The target is S23 ribosomal protein (Modular protein) from the Bacteroidota/Chlorobiota group, possibly just one domain of it.

Target sequence: MDKSKSFKDLIMWQKSHQYVLKVYRNTEKFPSHEQFNLTSQFRRAATSISLNIVEGYRRISKVEKLRFFNMAQTSLDETHYCIILSKDLNYISENQYCELIEAMENANKAINSYCYKLVQDIKNEKNKNKKNNDNEVSDIE

Starting binder: MTKEEKRELQRSLMSGAVDVVEKSGELTDPIIESLRYIYKGIFKDDLDEEELEEFLKEFEESVN

All structures and changes in binding described here are predicted, and none is measured.

## Design 1: R11Q/E33A/I42Q

The starting binder is the first template. Its Arg11 rests on target Phe36, Ile42 on target Tyr24, and Glu33 on target Phe7 while pairing with target Lys8. The mutations are predicted to destabilize the complex severely, leaving no reliable pose. Removing a salt bridge and making a nonpolar contact polar could both contribute.

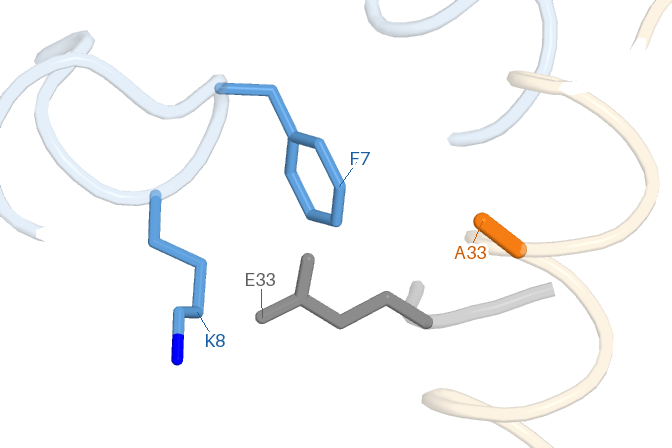
E33A near target Phe7 and Lys8, with the old side chain gray, the new one orange and target residues blue. Throughout, dashed lines are the polar contacts of just the one model drawn; the text goes by what most predictions agree on, which may be fewer bonds.

## Design 2: V20H/P30A

Binder Val20 lies against target Ser48, Leu51 and Asn52, and Pro30 against target Phe7 and Arg58. This pair ranks higher and becomes the template. His20 lets go of Ser48 and Ala30 of Phe7, and some packing early in the binder's first helix fades. New hydrogen bonds, from binder Ser12 to target Arg43 and binder Ser15 to target Arg44, may explain the improvement.

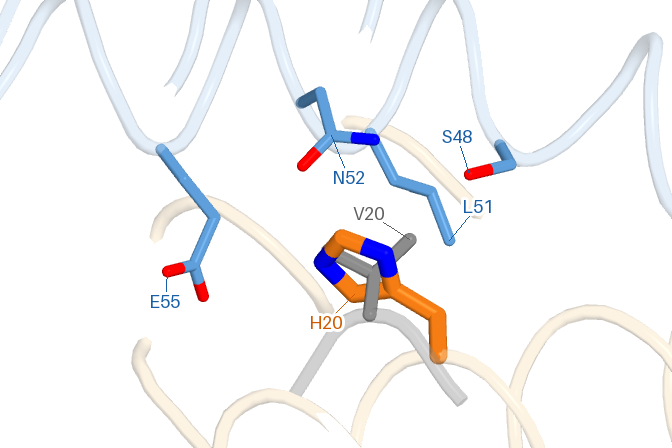
V20H beside target Ser48, Leu51, Asn52 and Glu55.

## Design 3: E8N/I31Q/S34V

Binder Glu8 hydrogen-bonds to target Gln35 and pairs with target Arg43; Ile31 touches target Glu55, and Ser34 target Phe7. The result is a predicted loss. Val34 adds packing on target Ser50, Leu51 and Val54, and Gln31 hydrogen-bonds to Glu55. The short, neutral Asn8, however, only grazes Gln35 and gives up the salt bridge, which may outweigh those additions.

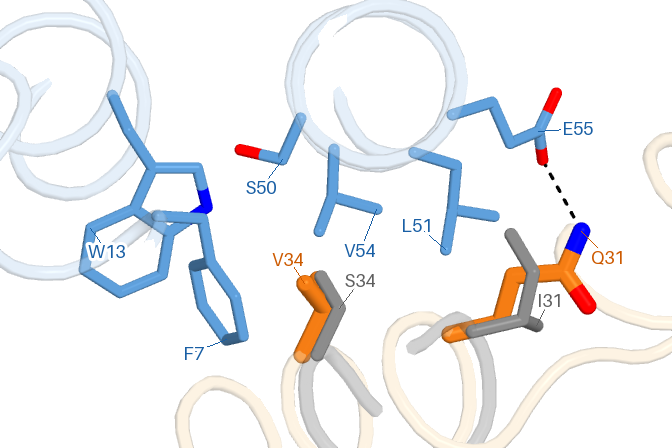
S34V and I31Q among target Phe7, Ser50, Leu51, Val54 and Glu55.

## Design 4: L9M/L13I/E33N

Binder Leu9 brushes target Tyr24, Glu28 and Arg43, while Leu13 sits on Tyr24 and Glu33 on target Phe7. The design ranks lower. Met9 packs against all the residues Leu9 brushed, and Ile13 and Asn33 keep their partners. A possible cost lies elsewhere, in the broken salt bridge between binder Glu8 and target Arg43.

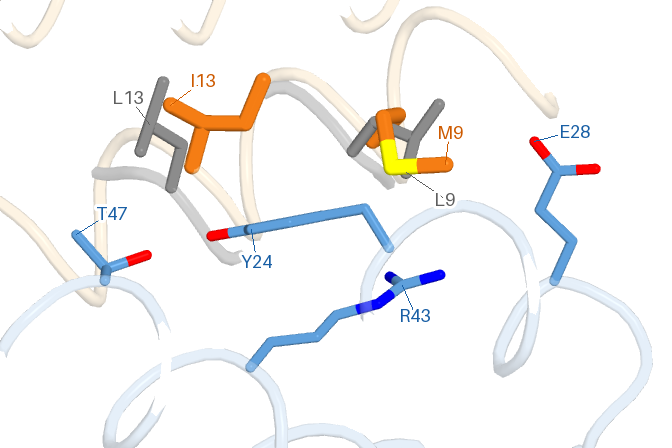
L9M and L13I near target Tyr24, Glu28, Arg43 and Thr47.

## Design 5: G16W/H20Q/E33Y

Binder Gly16 hardly reaches target Arg44, His20 contacts target Leu51 and Asn52, and Glu33 contacts target Phe7. These mutations are predicted to be very harmful. Trp16 spreads over target Arg44, Thr47 and Leu51, Gln20 keeps only Leu51, and Tyr33 stays on Phe7. The bulky indole may displace the binder, since its Ser12 loses the hydrogen bond to target Arg43 and its Glu26 the salt bridge to target Arg59.

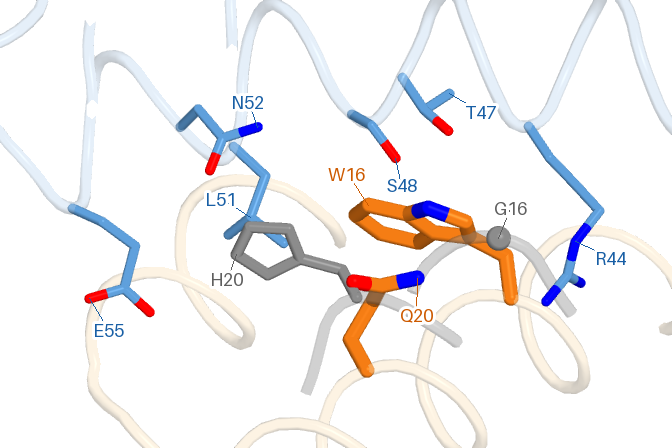
H20Q and G16W near target Arg44, Thr47, Leu51 and Asn52.

## Design 6: S12M/L13M/H20Y

Binder Ser12 hydrogen-bonds to target Arg43, Leu13 lies on target Tyr24, and His20 on target Leu51 and Asn52. A large predicted loss follows. Met13 stays on Tyr24, and Tyr20 hydrogen-bonds to Asn52 and the Leu51 backbone. Met12 merely packs on Arg43, and binder Glu8 stops pairing with it, so the arginine may be short of polar partners.

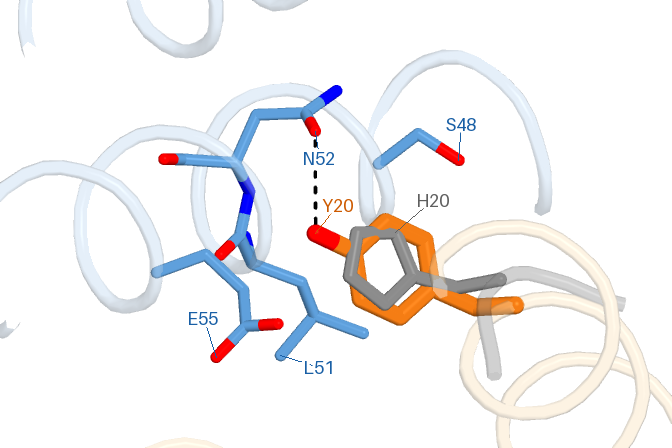
H20Y beside target Ser48, Leu51, Asn52 and Glu55.

## Design 7: L13W/G41Q

Binder Leu13 leans on target Tyr24, and the backbone of Gly41 hydrogen-bonds to target Arg25. The design ranks far lower, and its placement on the target is uncertain. Both mutations add bulk, so crowding is plausible, though there are no dependable contacts to confirm it.

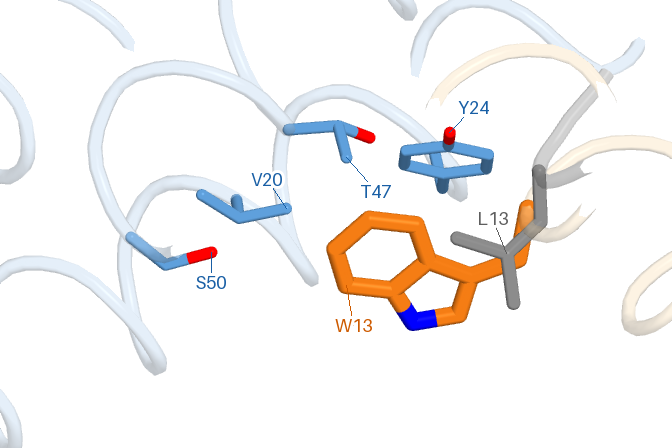
L13W near target Val20, Tyr24, Thr47 and Ser50.

## Design 8: I38Q/G41I

Binder Ile38 packs against target His17 and Val20, and Gly41 makes its backbone bond to target Arg25. The pair is predicted to be strongly destabilizing, with no trustworthy pose. Glutamine may suit the largely nonpolar patch poorly, and a side chain at position 41 may obstruct the approach to Arg25.

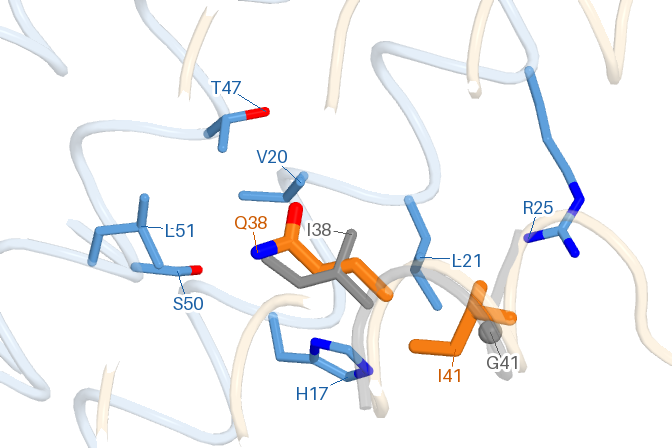
I38Q and G41I, overlaid on the template's pose, near target His17, Val20, Leu21 and Arg25.

## Design 9: L9I/T28V

Binder Leu9 skims target Tyr24, Glu28 and Arg43, and Thr28, in the loop between the helices, has no lasting target contact. The change is predicted to be harmful. Ile9 settles on Tyr24, Val28 stays clear of the target, and binder Glu33 regains its salt bridge to target Lys8. These contacts do not explain the drop.

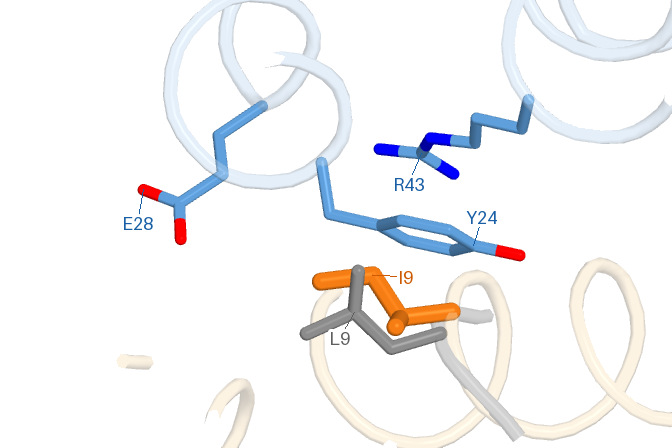
L9I near target Tyr24, Glu28 and Arg43.

## Design 10: H20Y/T28Y

Binder His20 touches target Leu51 and Asn52, while Thr28 has no regular partner. This design ranks below the template. Tyr20 again hydrogen-bonds to Asn52 and the Leu51 backbone, and Tyr28 reaches target Glu55 and Arg58. Binder Ile31 comes off Glu55, suggesting that the larger rings disturb the existing fit.

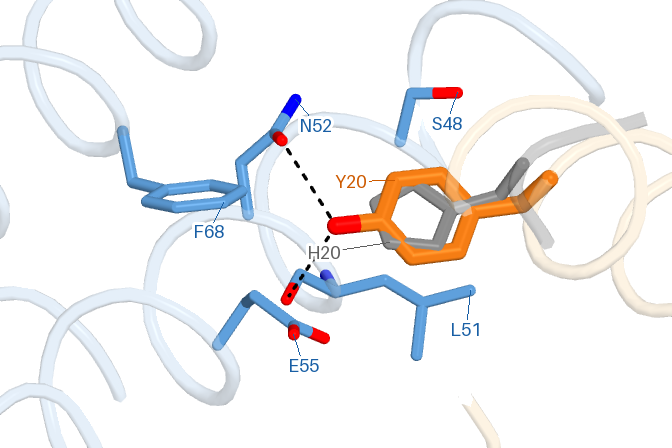
H20Y among target Ser48, Leu51, Asn52, Glu55 and Phe68.

## Design 11: L9I/Y37H/I42Q

Binder Leu9 lightly contacts target Tyr24, Glu28 and Arg43; Tyr37 covers target Lys8 and Trp13, and Ile42 meets Tyr24. The predicted loss is large. Ile9 packs on Tyr24 and the other replacements keep their partners, but binder Glu8 loses its salt bridge to Arg43. The more polar His37 and Gln42 may also be poorer matches for the target's aromatic rings.

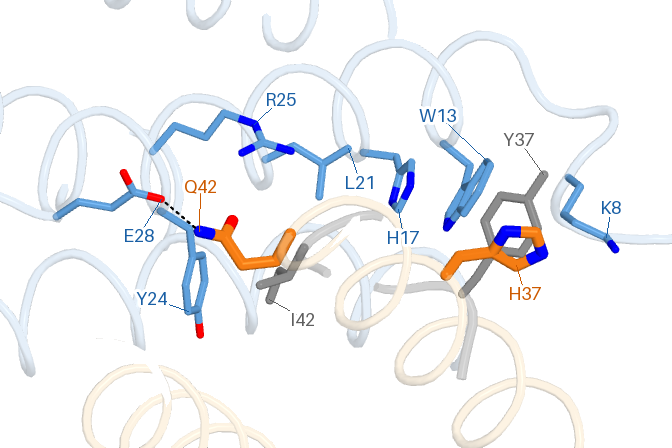
Y37H and I42Q near target Lys8, Trp13, His17 and Tyr24.

## Design 12: T28V/L35M

Binder Thr28 makes no consistent target contact, and Leu35 packs against target Leu51. The mutations are predicted to destabilize the complex. Neither new side chain holds on to the target, so losing the leucine contact is a plausible cause. T28V also appears in design 9 and may share the blame.

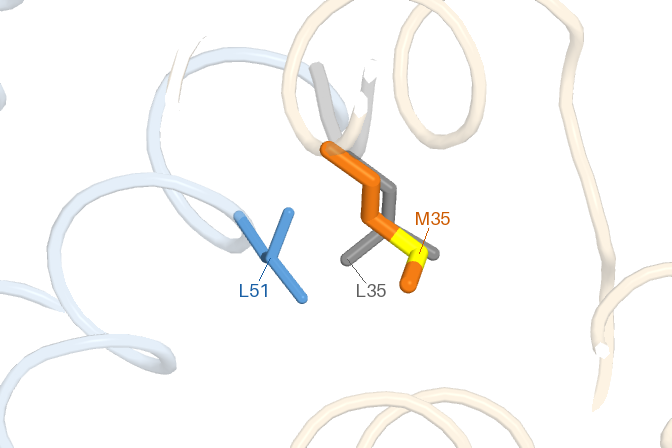
L35M beside target Leu51.

## Design 13: L13Y/I31T/K44Q

Binder Leu13 contacts target Tyr24, Ile31 contacts target Glu55, and Lys44 just reaches target Arg25. The design falls far lower in the ranking. Tyr13 and Gln44 keep similar contacts, but the smaller Thr31 only skims target Leu51, Val54 and Glu55. Looser packing there may matter, as may the lost links from binder Glu8 and Ser15 to target Arg43 and Arg44.

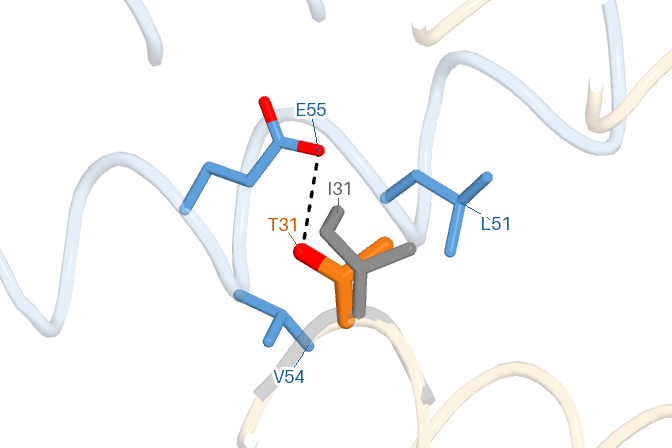
I31T near target Leu51, Val54 and Glu55.

## Design 14: S12D/H20V

Binder Ser12 hydrogen-bonds to target Arg43, and His20 rests on target Leu51 and Asn52. The pair gives a predicted gain and replaces design 2 as the template. Asp12 forms a salt bridge with Arg43 and touches target Ser40, the restored Val20 recovers target Ser48, and binder Arg11 hydrogen-bonds to target Gln35. Charge pairing is a likely contributor, although neither mutation is tested alone.

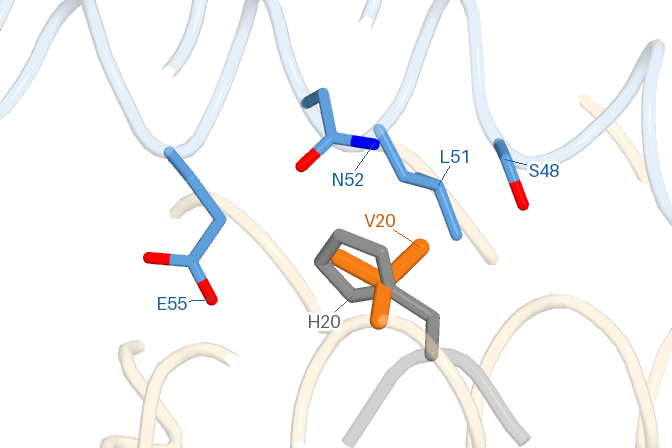
H20V beside target Ser48, Leu51, Asn52 and Glu55.

## Design 15: D12S/S24A/A30P

Binder Asp12 pairs with target Arg43, Ser24 hydrogen-bonds to target Glu55 and touches target Phe68, and Ala30 meets target Phe7 and Arg58. The set is predicted to be highly harmful. Ser12 cannot form the salt bridge, Ala24 keeps its packing but trades the Glu55 bond for a backbone bond to target Arg59, and Pro30 leaves Arg58. Binder Glu26 also stops pairing with Arg59, so lost charge pairs may be responsible.

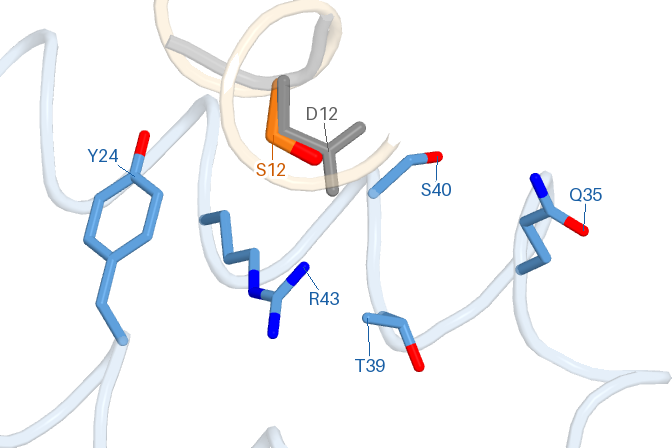
D12S near target Tyr24, Gln35, Ser40 and Arg43.

## Design 16: D12E/S34D/Y37F

Binder Asp12 contacts target Ser40 and Arg43, Ser34 target Phe7 and Val54, and Tyr37 target Lys8, Trp13 and His17. This combination ranks much lower. Glu12 preserves the Arg43 salt bridge, whereas Phe37 retains only Lys8. Asp34 hydrogen-bonds to target Trp13 and Ser50, but placing a charge among Phe7, Leu51 and Val54 is probably costly.

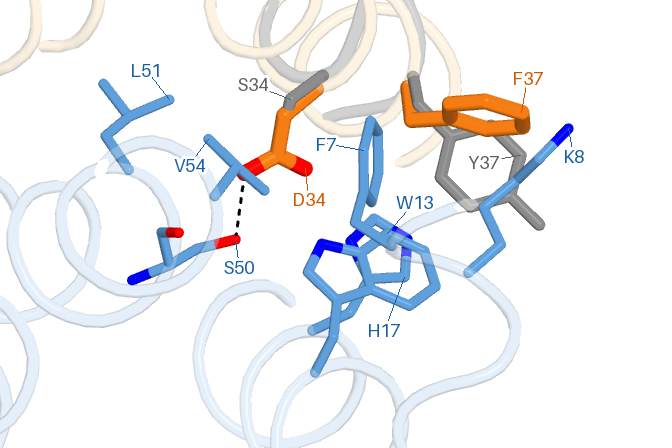
S34D and Y37F among target Phe7, Lys8, Trp13, Ser50, Leu51 and Val54.

## Design 17: L9A/S24E/T28S

Binder Leu9 packs on target Tyr24, Ser24 touches target Phe68 and hydrogen-bonds to target Glu55, and Thr28 lacks a stable partner. The mutations are predicted to stabilize the complex and are kept. Ala9 still touches Tyr24, Ser28 grazes target Arg58, and Glu24 leaves Glu55 to lie on target Phe68 and Met71. That longer reach may help, and the smaller Ala9 may be what lets binder Met1 and Glu5 approach target Glu28.

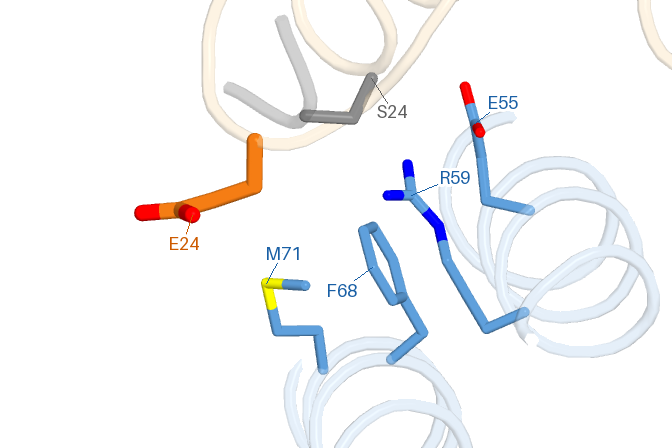
S24E near target Glu55, Arg59, Phe68 and Met71.

## What the target favors

Design 17 is the best overall. It carries L9A/S12D/S24E/T28S/P30A, ranks far above the starting binder, and has a confidently predicted interface.

Final binder: MTKEEKREAQRDLMSGAVDVVEKEGELSDAIIESLRYIYKGIFKDDLDEEELEEFLKEFEESVN

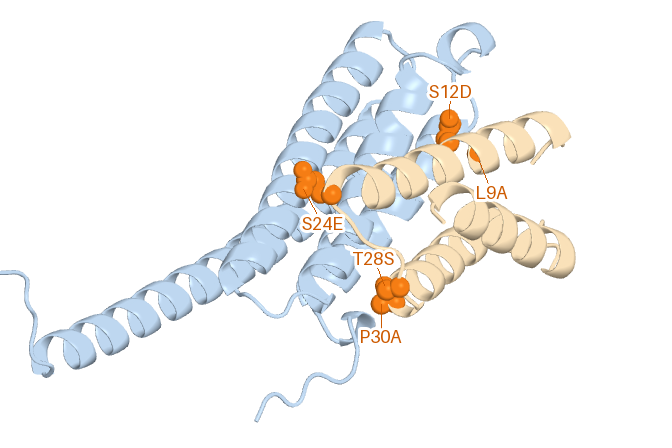
The final complex, with the target pale blue, the binder pale orange and side chains that differ from the start as orange spheres.

Since mutations always come in groups, preferences at single positions are inferences. The predictions favor acidic binder residues opposite the target's positive charges: Asp12 at Arg43, Glu26 at Arg59 and Glu33 at Lys8. Polar binder residues Glu8 and Arg11 meet target Gln35.

Between these, the predictions favor medium-sized nonpolar side chains: binder Leu13 and Ile42 on target Tyr24, Val20 and Ile38 on target Leu51, and Ile31 on target Val54. Binder Tyr37 supplies an aromatic ring against target Trp13, and Glu24 the length to reach target Phe68 and Met71. Small residues suit binder positions 9, 28, 30 and 34.

The predictions argue against large rings at binder positions 13 and 16, tyrosine at 20, replacing Gly41, a charge at 34, and polar substitutes for the isoleucines at 31, 38 and 42. Extra contacts often accompany a lower rank when existing packing or salt bridges are lost.